The target is immunity protein 7 of a polymorphic toxin system from Oryzihumus leptocrescens.

Target sequence: MPAGGHPDPTAYRAVEGRLRAATDRGAVLDDPSDTELLGLLEDIDAGEGSCLIVERLDDRSGQTYVQVLRTEADPGWEVEHRAGSPERHFHTVVGDIESAHHLVAGWALDRPDWLGSVPWTRVEFNP

Starting minibinder: MDIEELKEWLKNMSSNVDPPSPPVVGVRLYQKIKDVELSDEEVEELKNVVEKRSDKFFERYGIEDEKKKKRIIDSLYKIIEERRKQ

The two are predicted to dock like this:
């Protein structure tokens, strides 16, 4: 089982297609640019919502996405990504918006370095 | 979308097959109801689904932080409340 705490970078190379970024305050951007993704995170940092989801729409199951959640208790950003199923769901925490943006844009635009730039912990879903 | 379809969709927040993450539920809920007006009864029905499913939802995702739970639930309630008829 390759999901033992470290995601497999090859799982993301075959996922292509349209993207949709959306926030819990109603922003929706199709095929967002690097700069547009930063703008959504800046809105969240300014208090306009708390989370951003970017999905690969060609996975019609809705199971291929990255998410960012702004935390209030300890200033920071929770970043998670799911690679097709709940068994491939990974979590990290980064301390600033620049790091959160690096991960989201790297995922969305299929950049080579985002996945290995931080430690990921696999999230286990309880039955 | 009618209220019964929306309730059924929302019950999947606690699904044991393909559980959504809590932030995903909020984003998708907003998009599903952004053009809907909800009666007072419908608002309470949707809030009741969230209330009844939330413990299993957080248990499945492994969220134990009460402040994080509260923020997620309050966000879902706010999304629903905003669609209440004036």
């Amino acid at each position: 089982m390759p999901a033992g705490g470290h995601p497999d970078p090859t799982a993301y190379r075959a996922v292509e297609g349209r993207l949709r970024a959306a926030t819990d305050r109603g922003a929706v951007l199709d095929d967002p640019s690097d700069t547009e993704l930063l703008g959504l995170l800046e809105d969240i940092d300014a208090g306009e919502g708390s989370c951003l989801i970017v999905e690969r729409l060609d996975d019609r199951s809705g199971q291929t996405y990255v998410q960012v959640l702004r935390t209030e208790a300890d200033p920071g950003w929770e970043v998670e990504h799911r690679a097709g199923s709940p068994e491939r769901h990974f979590h990290t925490v980064v301390g600033d918006i620049e790091s959160a943006h690096h991960l989201v844009a790297g995922w969305a635009l299929d950049r080579p370095d985002w996945l290995g730039s931080v430690p990921w912990t696999r999230v286990e879903f309880n039955p | 979308m009618d209220i019964e379809e929306l309730k059924e969709w929302l019950k999947n927040m606690s699904s044991n097959v393909d559980p959504p993450s809590p932030p995903v539920v909020g984003v998708r809920l907003y998009q599903k109801i952004k053009d809907v007006e909800l009666s007072d009864e419908e608002v309470e029905e949707l809030k009741n689904v969230v209330e009844k499913r939330s413990d299993k939802f957080f248990e499945r995702y492994g969220i134990e932080d009460e402040k994080k739970k509260k923020r997620i639930i309050d966000s879902l309630y706010k999304i629903i409340e905003e669609r209440r008829k004036q």

Every structure and outcome here is a computational prediction, not a laboratory measurement.

## Step 1: P19I and R28T

The predicted binding outlook for P19I with R28T was strongly negative. In the starting design, our baseline, the backbone of binder loop residue P19 hydrogen-bonded to target R82, while R28 on helix 2 formed a salt bridge with target E55 and a hydrogen bond to the target's G62 backbone. The variant could not be placed reliably. Short, neutral threonine cannot form that bridge, though either change could have been responsible.

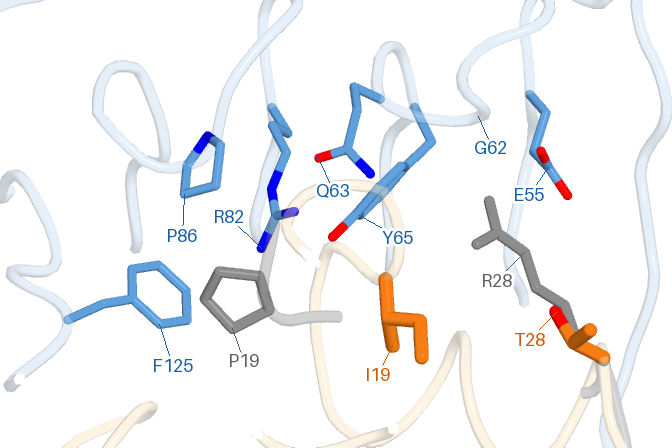
P19I and R28T overlaid on the baseline pose, with old side chains gray, new ones orange and target residues, including E55, G62 and R82, blue. These views use one predicted model apiece and draw its polar contacts as dashes; the discussion ignores those that don't recur across predictions.

## Step 2: P19Q and P20W

As I read the prediction, P19Q with P20W was a loss for binding. Both loop prolines had sat by target R82, with P20 only grazing it, and their replacements' contacts were uncertain. Proline restricts the backbone, so removing two may have loosened the loop.

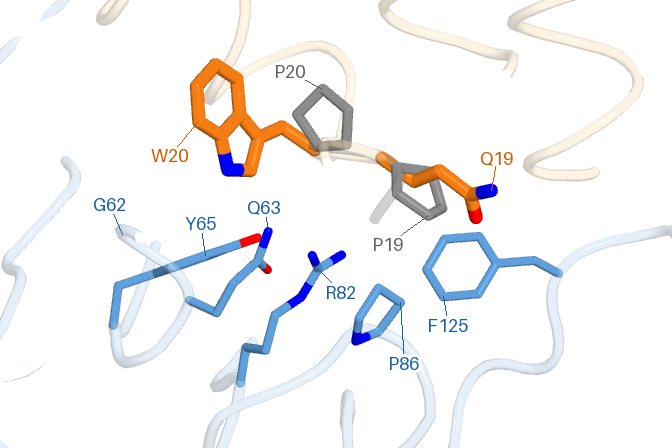
P19Q and P20W near target Y65, R82 and P86.

## Step 3: P19K and K68F

Here was the call for P19K with K68F: predicted binding was sharply down. K68, on binder helix 4, had formed a salt bridge with target E78, which phenylalanine cannot do. No dependable complex emerged, and the loss of P19 may also have mattered.

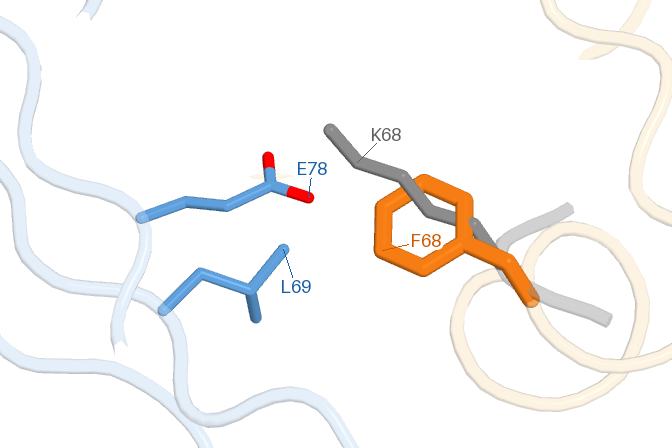
K68F overlaid on the baseline pose beside target L69 and E78.

## Step 4: S21M and V27A

S21M with V27A was expected to leave the binder holding the target much less tightly. Loop residue S21 had hydrogen-bonded to target Q67, and V27 on helix 2 had nestled against target A22, T23, D24 and I53. The new arrangement was unclear, but losing serine's hydroxyl or valine's bulk could explain the drop.

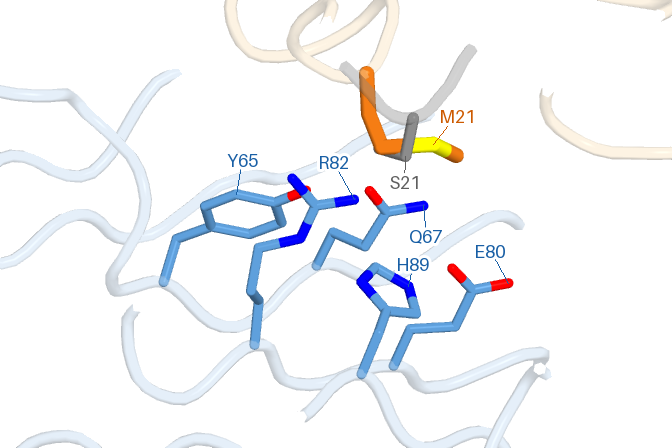
S21M among target Y65, Q67 and E80.

## Step 5: V24L and K68R

The V24L and K68R variant was predicted to bind less tightly than the baseline. V24 on helix 2 had rested against target I53 and Y65, where the longer leucine may fit poorly. Arginine kept the positive charge suited to target E78, but the model was too uncertain to show whether that bridge survived.

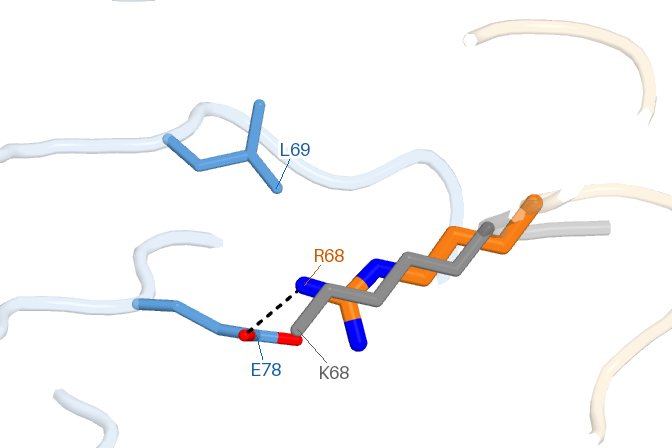
K68R beside target L69 and E78.

## Step 6: S21R and K68Y

With S21R and K68Y, the binder was modelled as binding less avidly. A long, charged side chain replaced the small serine at target Q67, and a neutral ring replaced the partner of target E78. Either could have hurt, and there was no trustworthy pose to consult.

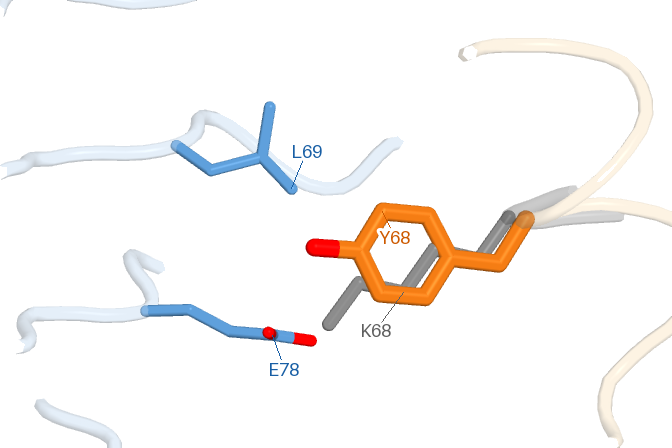
K68Y overlaid on the baseline pose near target L69 and E78.

## Step 7: Y30Q and Y61K

For Y30Q with Y61K, the computed binding outlook was negative. Y30 on helix 2 had lain across target D24, R25 and G26, and Y61 on helix 3 against target F125. The new contacts were unresolved, but giving up two broad rings plausibly cost packing surface.

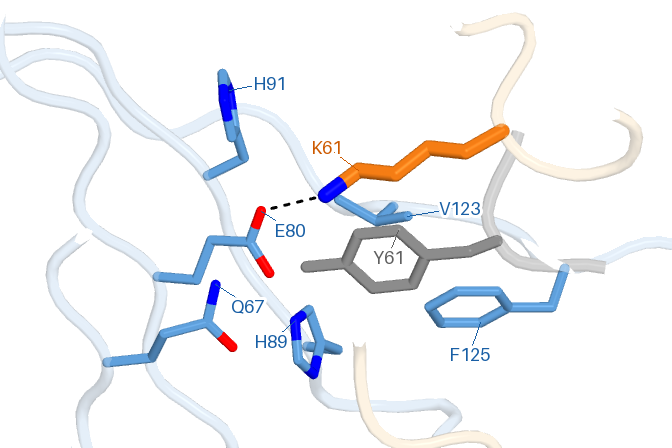
Y61K near target E80, H89 and F125.

## Step 8: P23G and Y61E

I read P23G with Y61E as a large predicted loss for binding. P23 on helix 2 had pressed against target C51 and Q67, and the variant found no convincing position. Glycine offers no side chain for packing and tends to destabilize helices, while glutamate may be a poor neighbor for target F125 and the acidic E80.

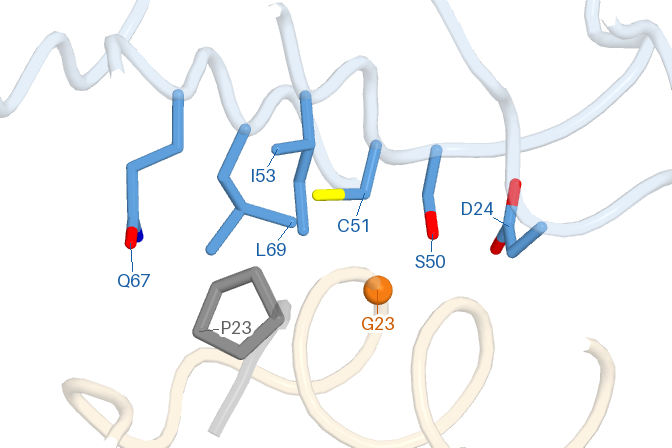
P23G near target C51, I53 and Q67.

## Step 9: D18M and V27K

The call for D18M with V27K was that modelled binding fell steeply. Loop residue D18 had leaned on target Q63, while V27 had met the patch around target I53. Burying a lysine's charge there could be costly, though the two changes were not separated and the complex was poorly defined.

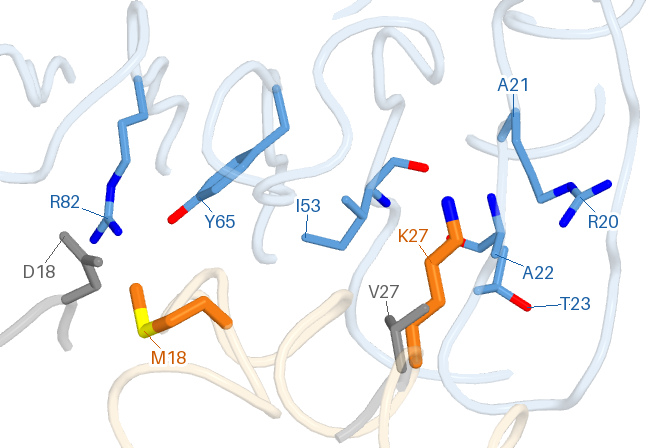
V27K and D18M overlaid on the baseline pose, with target A22, T23, I53 and R82.

## Step 10: P23A and E82Q

P23A with E82Q left the binder with a weaker predicted grip. A23 still touched target C51 and Q67, but Q82 on helix 4 lost glutamate's faint contact with target R25, and binder V27 no longer met target D24. Less rigidity at position 23 or less charge attraction at 82 may have contributed.

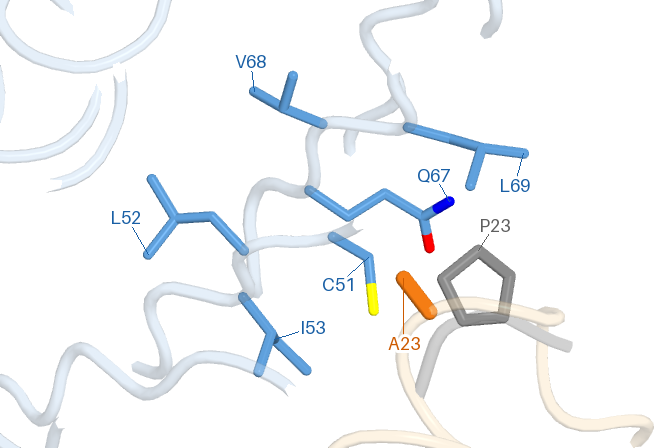
P23A beside target C51, I53 and Q67.

## Step 11: K68R and R71K

The variant carrying K68R and R71K was computed to bind less tightly than the baseline. R68 kept the salt bridge to target E78. Further along helix 4, K71 traded arginine's packing against target T71 for a salt bridge with target E72, and binder R60 gained a hydrogen bond to the target's N126 backbone. These contacts do not explain the decline.

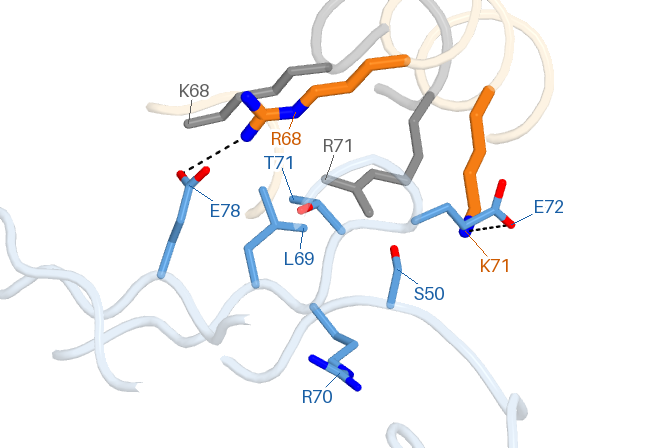
K68R and R71K with target T71, E72 and E78.

## Step 12: K68R and E82Q

With K68R and E82Q, the binder was expected to bind less avidly. The fate of the old contacts, with target E78 and marginally R25, could not be read from the uncertain model. All three variants containing K68R had lost ground, hinting that lysine fits better, although the change was never tested alone.

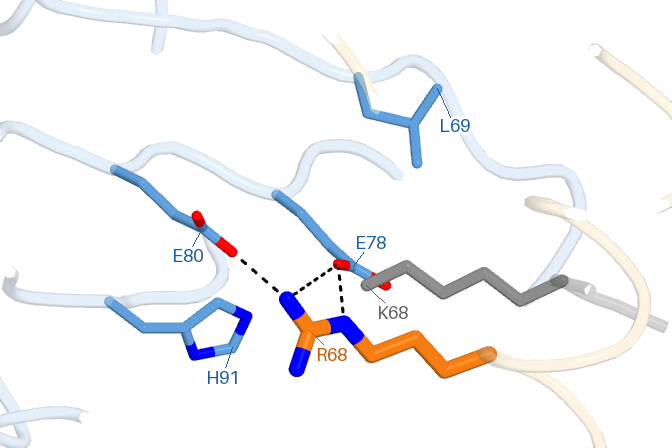
K68R near target L69, E78 and H91.

## Step 13: V27A and Q31H

The modelled binding outlook for V27A with Q31H was strongly negative. Q31 on helix 2 had only brushed target G26, A27 and V28, whereas V27 was well packed. No reliable pose resulted, but a second large drop involving V27A suggested that alanine is too small here.

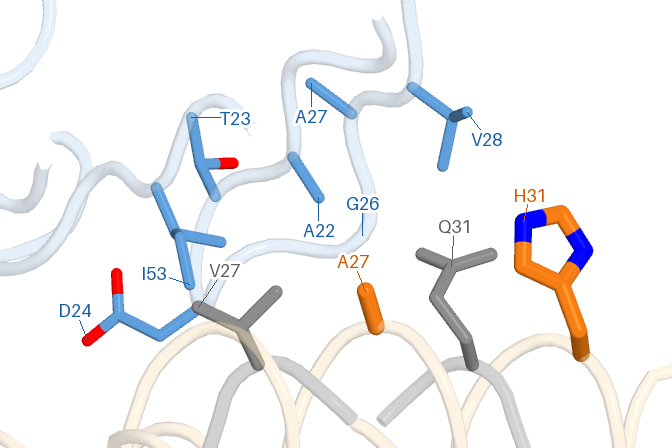
V27A and Q31H facing target A22, D24, V28 and I53.

## Step 14: V27Q and K78E

Going by the prediction, V27Q with K78E was a loss for binding. K78 on helix 4 had sat near the similarly charged target R25, so glutamate looked helpful on paper. A polar glutamine against target I53 may have outweighed any benefit, though the variant's placement was doubtful. The starting design remained the baseline.

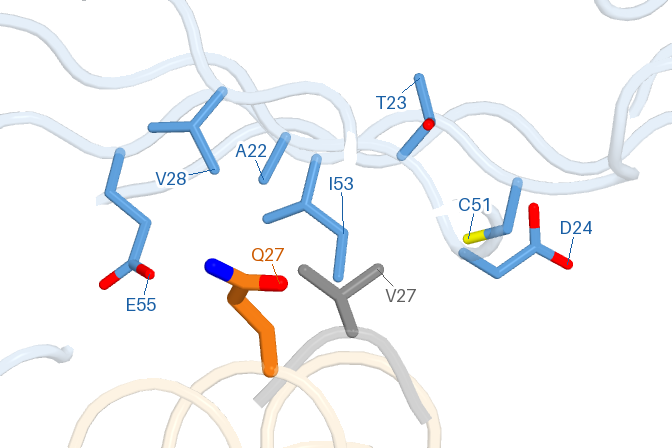
V27Q among target A22, T23, D24 and I53.

## Step 15: D18N and G26L

Here was the call for D18N with G26L: predicted binding was sharply up, and this became the baseline. Binder G26 on helix 2 had made no lasting contact, but L26 reached target C51. Position 18 moved its packing from target Q63 to P86. Binder P23 also picked up target I53, while hydrogen bonds from R28 to target G62 and from S75 to target D24 disappeared.

Leucine may have filled a hydrophobic gap and steadied the helix, and asparagine removed a charge from the loop. Neither can be credited alone.

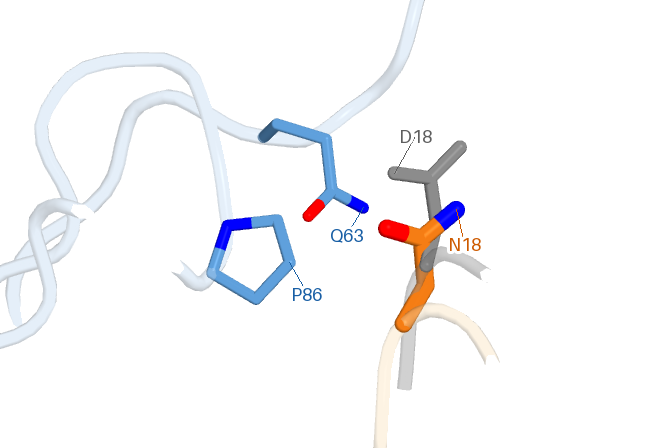
D18N beside target Q63 and P86.

## Step 16: P20I and Y61R

Added to that baseline, P20I with Y61R was predicted to leave the binder holding the target far more tightly, and both were kept. In the baseline, Y61 hydrogen-bonded to target E80 and H89 and lay against E80 and F125. R61 instead formed a salt bridge with E80 while packing against target V123 and F125. I20 lightly touched target Y65, R82 and F125, where proline had made no consistent contact.

Nearby, binder N18 gained hydrogen bonds to target Q63 and R82, S21 switched its hydrogen bond from target Q67 to E80, and P23 let go of target I53. Arginine's long stem and charged tip seem suited to this partly greasy, partly acidic patch. Still, P20I may share the credit, and the earlier loss involving Y61K cautions that positive charge is no guarantee.

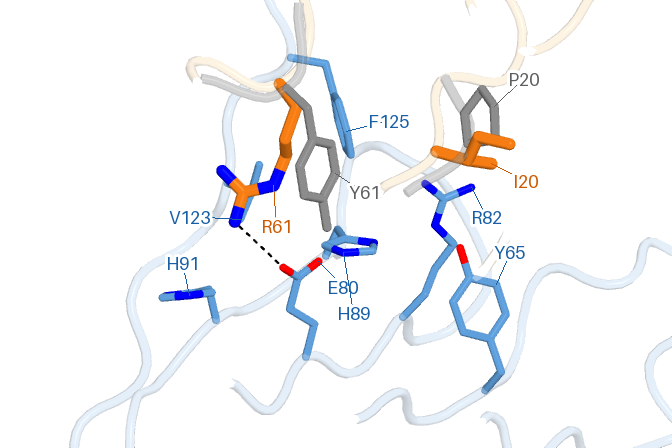
Y61R and P20I with target Y65, E80, R82, V123 and F125.

## What the predictions favor

The best design carried D18N, P20I, G26L and Y61R, and its predicted binding was far better than the starting design's.

Final sequence: MDIEELKEWLKNMSSNVNPISPPVVLVRLYQKIKDVELSDEEVEELKNVVEKRSDKFFERRGIEDEKKKKRIIDSLYKIIEERRKQ

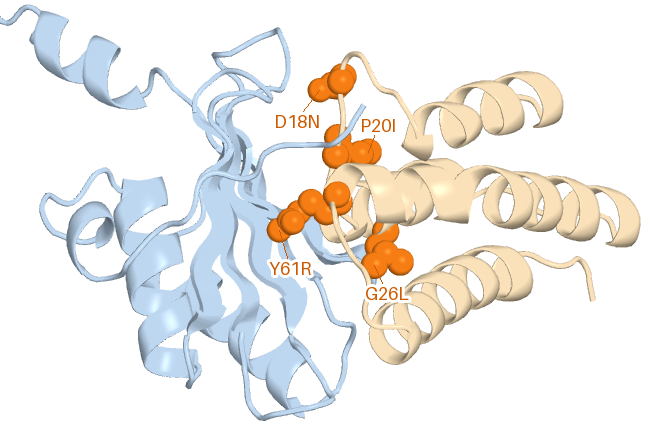
The whole final complex, with the target pale blue, the binder pale orange and side chains that differ from the start as orange spheres.

The predictions favor a hydrophobic face on binder helix 2, with P23, V24, L26 and V27 covering the target strands around C51, I53 and Y65, and aromatic Y30 lying over target D24 to G26. In the preceding loop, they favor proline at 19 and small polar side chains at 18 and 21 to hydrogen-bond with target Q63, R82 and E80, with room for isoleucine at 20. Around this core, the positive binder residues R28, R61 and K68 pair with target E55, E80 and E78, while the backbone at binder positions 59 and 60 holds target N126.

Since changes always came in pairs, the warnings are tentative: the predictions disfavor replacing binder P19 or P23, making position 27 smaller or polar, putting bulk at 21 or an acid at 61, and removing the positive charge at 28 or 68.